User: I have an antibody Fv against a Vibrio vulnificus phosphatase. How does it sit?

Target: MNILFVCSRNKLRSPTGEAVFANSSDMEVRSAGISNDAQVPVSVEDVEWADVIFVMEQSQKSKLIKKFRGQINRQRIICLGIPDIYKYMDPELVEIFKRKVPQYL

Starting design: VH: QVQLVQSGAEVKKPGSSVKVSCKASGGSFKINQFSWVRQAPGQGLEWMGGINKILSLENYAQKFQGRVTITADESSAYMELSSLRSEDTAVYYCATNDPSENVPGFAYWGQGTLVTVSS VL: DIQMTQSPSTLSASVGDRVTITCRASQNIDDDLAWYQQKPGKAPNLLIYKASNLHTGVPSRFSGSGSGTEFTLTISSLQPDDLATYYCQQYYTGYTFGQGTKVEVK

The two are predicted to dock like this:
Amino acid sequence: MNILFVCSRNKLRSPTGEAVFANSSDMEVRSAGISNDAQVPVSVEDVEWADVIFVMEQSQKSKLIKKFRGQINRQRIICLGIPDIYKYMDPELVEIFKRKVPQYL
Amino acid sequence: QVQLVQSGAEVKKPGSSVKVSCKASGGSFKINQFSWVRQAPGQGLEWMGGINKILSLENYAQKFQGRVTITADESSAYMELSSLRSEDTAVYYCATNDPSENVPGFAYWGQGTLVTVSS
Amino acid sequence: DIQMTQSPSTLSASVGDRVTITCRASQNIDDDLAWYQQKPGKAPNLLIYKASNLHTGVPSRFSGSGSGTEFTLTISSLQPDDLATYYCQQYYTGYTFGQGTKVEVK
Repeated sequence: MNILFVCSRNKLRSPTGEAVFANSSDMEVRSAGISNDAQVPVSVEDVEWADVIFVMEQSQKSKLIKKFRGQINRQRIICLGIPDIYKYMDPELVEIFKRKVPQYL
Repeated sequence: QVQLVQSGAEVKKPGSSVKVSCKASGGSFKINQFSWVRQAPGQGLEWMGGINKILSLENYAQKFQGRVTITADESSAYMELSSLRSEDTAVYYCATNDPSENVPGFAYWGQGTLVTVSS
Repeated sequence: DIQMTQSPSTLSASVGDRVTITCRASQNIDDDLAWYQQKPGKAPNLLIYKASNLHTGVPSRFSGSGSGTEFTLTISSLQPDDLATYYCQQYYTGYTFGQGTKVEVK
């Protein structure tokens, strides 16, 4: 199962999600950002590769669907509702990922 | 459409164990998550525990810790309850989410298995 | 464990009435709340998830609201088919059901 975590700039939330699930044997995990100035911008290849895409906010889901309409068909796109208030690997953010992600798998 | 089909009703003596099976079929996605919920006669719903196969995680309600074991194979989940007592008489359900619609609740339920513990 | 308390325990209403069932969590659960309908002798059926999202195939007379610790299930116009027991369930951490609300149709 291929999982893509997406936030705005790929600095804090989506890299934390990737790190939390990096060592799961039955999953491959990536992270990216939907903004043009992201550290790793979401690519067409990332979208086509993914089975499940987790976004942090509803606005990111809307932007992703609009930008990649031609490549989205089978992917599940899920908004986790995680606000942009956490640092990378914040213990509270790690616990949010551990709690929310399993609800959808 | 996902279907969950459970093993048949059982009558057990106090102190014994029971193992209930739940077979998943149908649907457009692999089922990775199974939960077990019981309901004593005239009572409410009680979550016992669950398994997530892709995350290799098992969770149990504190009340059942040490008496319940939940396992799974490719298409089925199993719940074993040991040291049975009369108050364990209940209908036992398996349930799962709906990954095709991104539904985190228990979207699909088995038909239930009546386990009767009689002295 | 997070405790879930429903009210009322039993409710009797006429066809066409607006029915409201409440559910209280012992701690904040965000919107990680589901509602189920169970008819006698049947498995439960999911009505609402994420506090307010209507599950596919559920009639639009059902709605949910709330966040944090206080939640409601509303049936805008009660139908004879709505004779059932209704359960809330948190899925914030582990799973906990409320004790149920039995709805009787006059």

Model: Mainly against the target's C-terminal end. H: and L: mark the antibody's heavy and light chains, numbered sequentially; target residues have no prefix. H:I54 and H:L55 cover a largely hydrophobic patch including M1, F21, M27 and L105. CDR-H3 reaches R76, I78 and Y104, while the light chain meets R99 and Q103. All structures and binding changes here are computed, not measured.

User: H:P99 hydrogen-bonds to R76 through its backbone, and L:Y92 packs against R99. What's the verdict on H:P99A/L:Y92F?

Model: Neutral: predicted binding is essentially unchanged. Both contacts survive, suggesting that neither needs the proline ring or tyrosine hydroxyl.

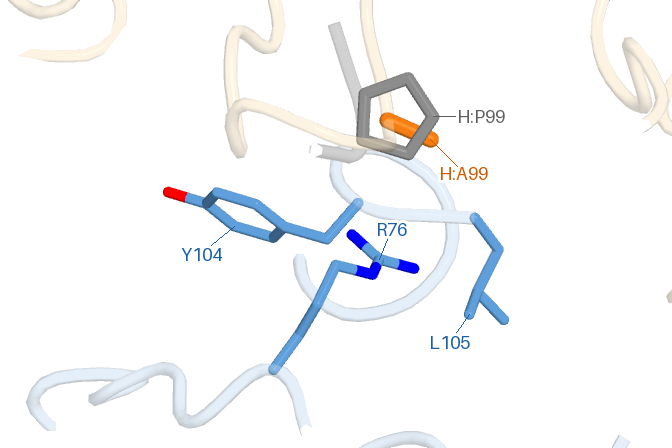
H:P99A near R76, Y104 and L105, with the old side chain gray, the new orange and target residues blue. In every panel, a dashed line is a polar contact in that particular model; the text counts only contacts that most of the models share.

User: H:N52 only grazes P102 and L105. Would dropping H:N52S from the panel mean missing a better binder?

Model: No, predicted binding declines. Serine grazes only P102, so asparagine's reach toward L105 may matter.

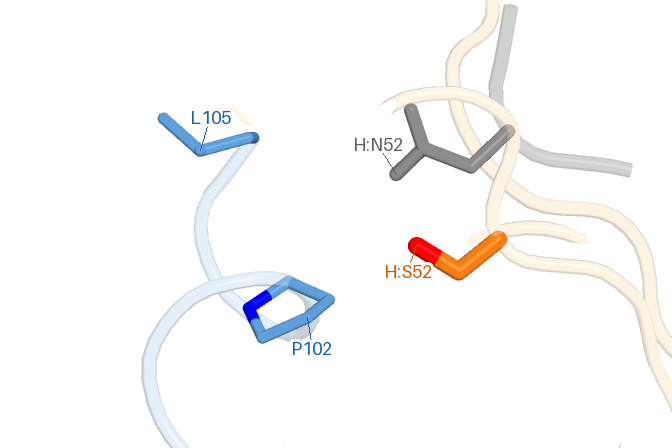
H:N52S beside P102 and L105.

User: H:N102 hydrogen-bonds to R76 and rests on I78. Does the H:N102H mutant bind more tightly?

Model: No, much less tightly, as predicted. No reliable pose emerges; the ring may fit poorly here.

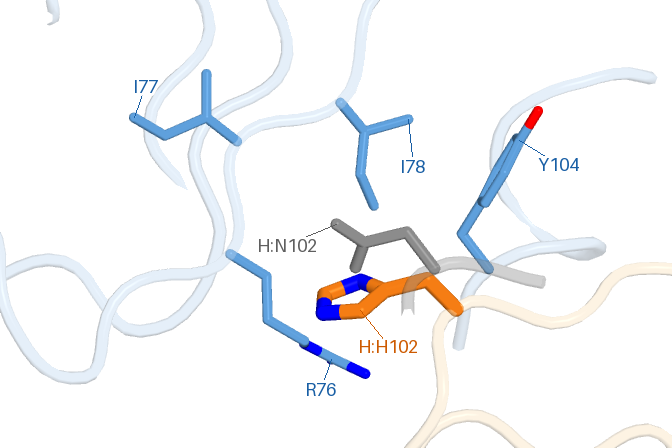
H:N102H with R76, I78 and Y104.

User: H:N97 hydrogen-bonds to the backbone of Q103 and L105. Is binding lower or higher after H:N97G?

Model: Neither; it is predicted to stay similar. Glycine makes no lasting contact, so those bonds may barely repay the cost of displacing water.

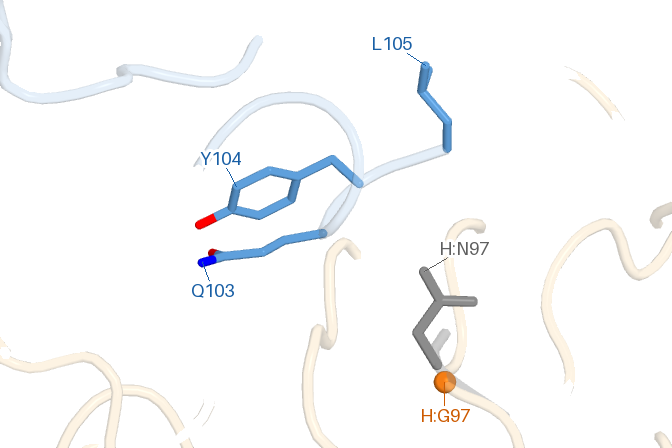
H:N97G with Q103, Y104 and L105.

User: H:L55 packs against F21, M27, P102 and L105, while L:K50 brushes Y104. H:L55Y/L:K50Y: good idea or bad?

Model: Bad; predicted binding drops sharply. The pose becomes uncertain. A hydroxyl may suit the hydrophobic patch poorly, but either mutation could be responsible.

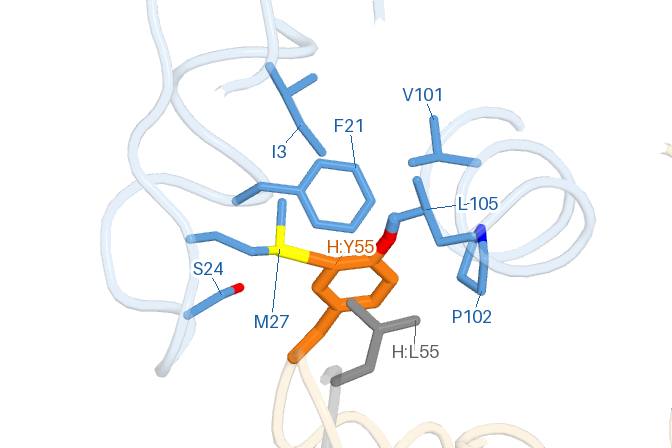
H:L55Y among F21, M27, P102 and L105.

User: L:Y91 packs on Q103 and bonds to it through its backbone. Could L:Y91D weaken the interaction?

Model: Yes, it is predicted to. The backbone bond stays, but the packing goes, as does H:Q33's bond to P102. The ring probably helps seat the binder.

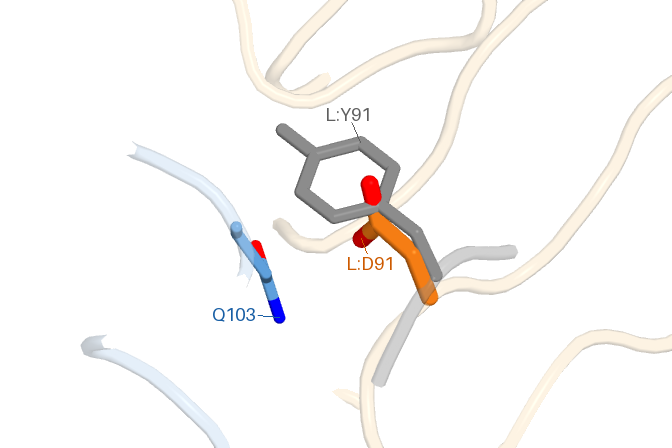
L:Y91D beside Q103.

User: H:N97 still bonds to Q103 and L105, and H:P99 to R76. What's the verdict on H:N97I/H:P99R?

Model: Favourable: predicted binding improves, making this the parent sequence. H:I97 packs against Y104. H:R99 keeps the backbone bond and lies against R76 and L105, though its charge matches R76's. L:D30 gains a salt bridge to the target's R99. Added packing may explain the gain, but the mutations' shares are unknown.

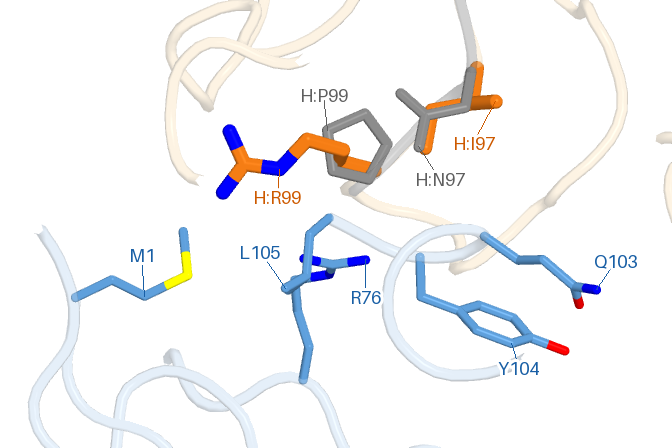
H:N97I/H:P99R with R76, Y104 and L105.

User: H:F29 leans on R76. If I drop H:F29Y, do I miss a better binder?

Model: No, it is expected to bind about the same. Tyrosine holds no consistent contact, so this packing seems dispensable.

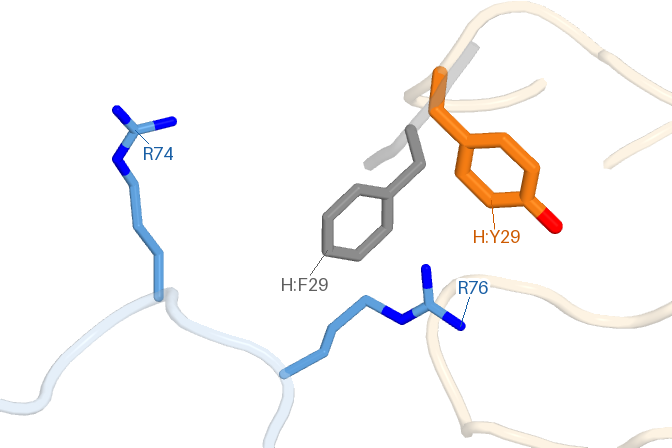
H:F29Y near R74 and R76.

User: H:L55 covers the hydrophobic patch and H:I97 meets Y104. Does H:L55F/H:I97V bind more tightly than the parent sequence?

Model: No, predicted binding is far weaker. Phenylalanine keeps leucine's partners, but valine leaves Y104 and merely grazes Q103, and L:D32 loses its bond to Q103. The shorter valine is a suspect, though not isolated.

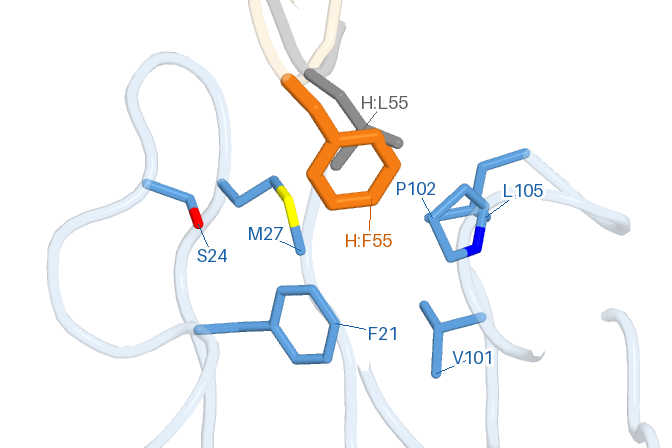
H:L55F with F21, M27, P102 and L105.

User: H:N52 now bonds to the L105 backbone, and H:N102 holds R76 and I78. Is binding lower or higher after H:N52A/H:N102Y?

Model: Much lower, by prediction. Alanine loses its bond, and tyrosine spreads across M1, V52, R76, Y104 and L105. The pose shifts, breaking the bonds from H:Q33 to L105 and H:R99 to R76. The ring may force that move, though alanine could contribute.

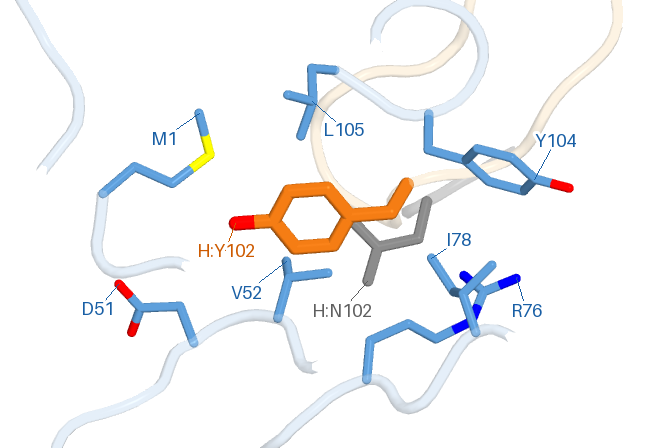
H:N102Y with V52, R76 and Y104, the old binder laid onto the new pose.

User: H:I54 touches M1, D26 and M27, beside H:L55 on the patch. Is H:I54L/H:L55F a good idea?

Model: Neither good nor bad; predicted binding holds steady. H:L54 trades D26 for L105, and H:F55 adds V101. The patch apparently accepts other hydrophobic shapes, which adds to the suspicion of H:I97V.

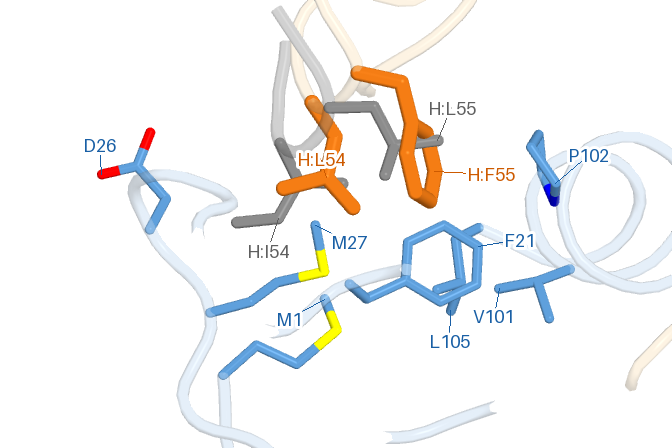
H:I54L/H:L55F with M1, M27, V101 and L105.

User: H:N32 lightly touches M1 and L105. Could H:N32T weaken the interaction?

Model: Unlikely; predicted binding stays similar. Threonine bonds to the L105 backbone while H:I54 loses D26, perhaps an even trade.

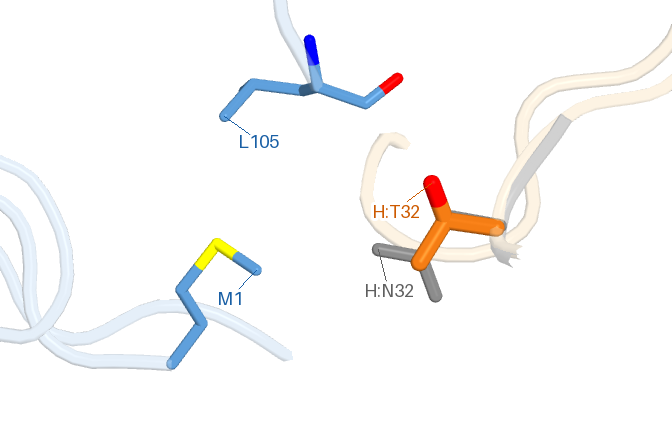
H:N32T beside M1 and L105.

User: H:I97 packs on Y104, and L:D30 pairs with the target's R99. Your verdict on H:I97V/L:D30E?

Model: Unfavourable, with weaker predicted binding. Glutamate bridges both R99 and K100, but H:V97 and H:P104 lose hold of Y104. Both valine mutants suggest that isoleucine's extra carbon matters, though neither isolates it.

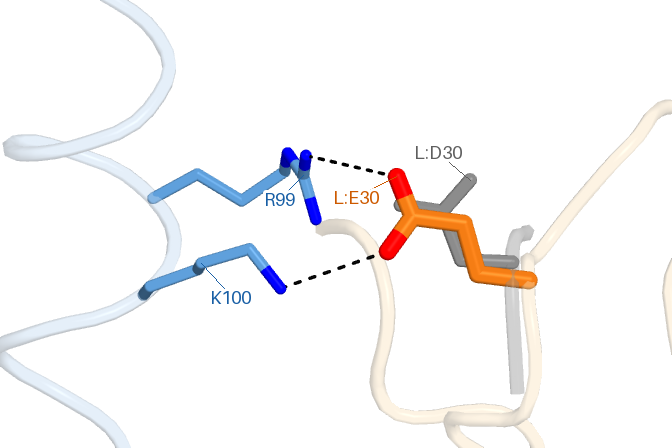
L:D30E with R99 and K100.

User: H:N102 contacts R76 and I78; L:D32 pairs with the target's R99 and bonds to Q103. Would skipping H:N102W/L:D32Y cost me a better binder?

Model: No, predicted binding falls steeply. Tryptophan lies across M1, V52, R76 and Y104 without the hydrogen bond. Tyrosine gives up the salt bridge, instead touching K100 and bonding to the L80 backbone. Either could hurt, but every ring tried at H:102 accompanies a large loss.

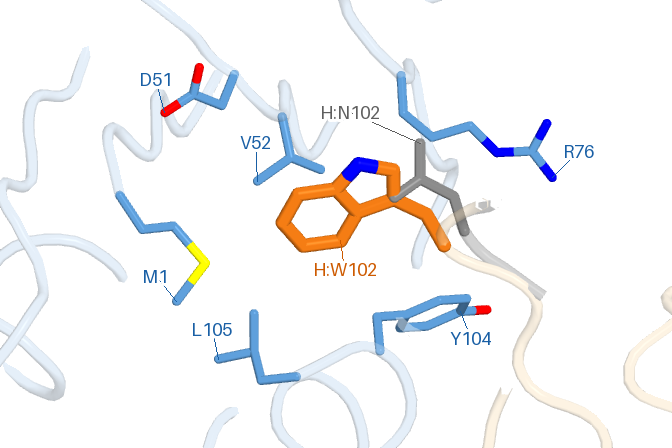
H:N102W with V52, R76 and Y104, the old binder laid onto the new pose.

User: Given H:N102's hydrogen bond to R76 and packing on I78, does H:N102D bind more tightly?

Model: No, less tightly, the prediction says. Aspartate forms a salt bridge with R76 and still touches I78, while H:F29 leaves R76. The contacts don't readily explain the loss; perhaps a charge is costly to bury here.

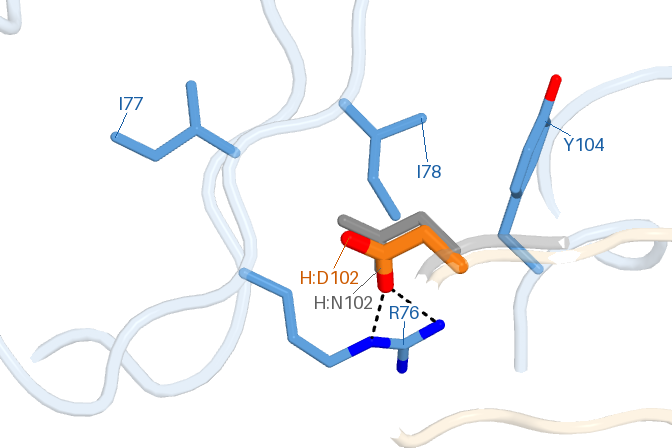
H:N102D with R76 and I78.

User: H:L55 touches F21, M27, P102 and L105. Is binding lower or higher after H:L55A?

Model: Predicted binding is lower. Alanine reaches only P102, and the light chain loses its L:D30 salt bridge and L:D32's bond to Q103. Filling the patch probably steadies the whole interface.

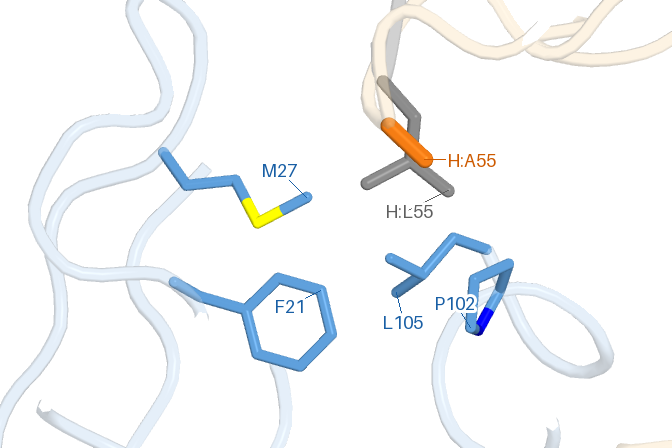
H:L55A with F21, M27, P102 and L105.

User: H:R99 packs against R76 and L105 and keeps its backbone bond to R76. H:R99Q: good idea or bad?

Model: Good; predicted affinity rises, and this becomes the parent sequence. Glutamine loses the packing but keeps the backbone bond. Removing a positive charge beside R76 probably relieves repulsion.

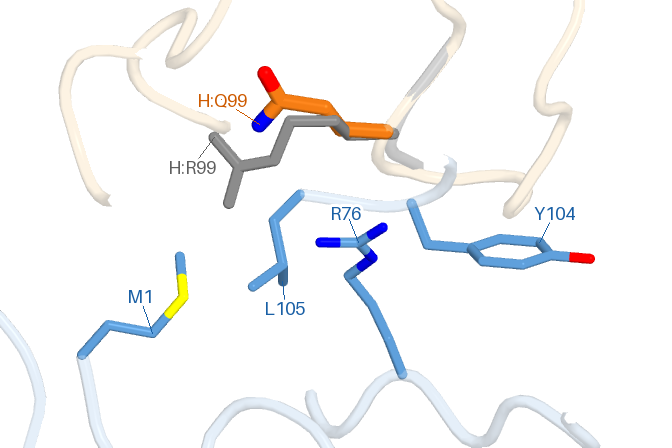
H:R99Q with R76 and L105.

User: Which design is best overall, and what does this target want?

Model: The best carries H:N97I/H:P99Q relative to the start, with much better predicted binding and a confidently modelled interface.

Final design: VH: QVQLVQSGAEVKKPGSSVKVSCKASGGSFKINQFSWVRQAPGQGLEWMGGINKILSLENYAQKFQGRVTITADESSAYMELSSLRSEDTAVYYCATIDQSENVPGFAYWGQGTLVTVSS VL: DIQMTQSPSTLSASVGDRVTITCRASQNIDDDLAWYQQKPGKAPNLLIYKASNLHTGVPSRFSGSGSGTEFTLTISSLQPDDLATYYCQQYYTGYTFGQGTKVEVK

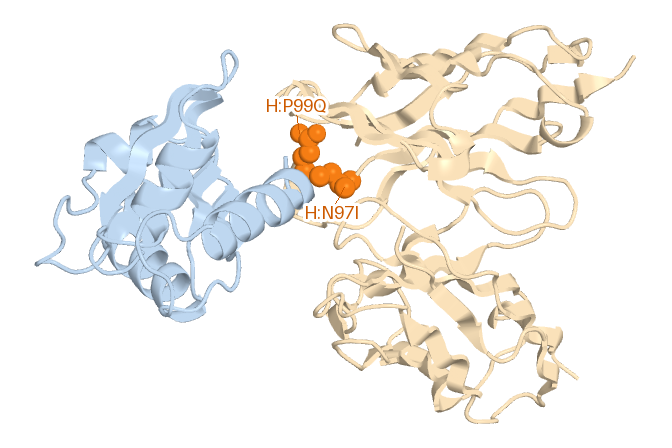
The final complex, with the target pale blue, the binder pale orange and side chains that differ from the start as orange spheres.

The predictions favor a sizeable hydrophobic side chain at H:55 over F21, M27, P102 and L105, and isoleucine at H:97 against Y104. Near R76, they favor neutral amides: glutamine at H:99 and asparagine at H:102. They also support keeping H:N52 by the L105 backbone and L:Y91 against Q103. The best design retains H:Q33's bonds to the target backbone and the aspartates at L:30 and L:32 facing the target's R99, though none is varied alone.

Avoid rings or aspartate at H:102, positive charge at H:99 and shrinking H:52 or H:55, and be wary of valine at H:97. An added salt bridge or broader contact does not by itself mean better predicted binding.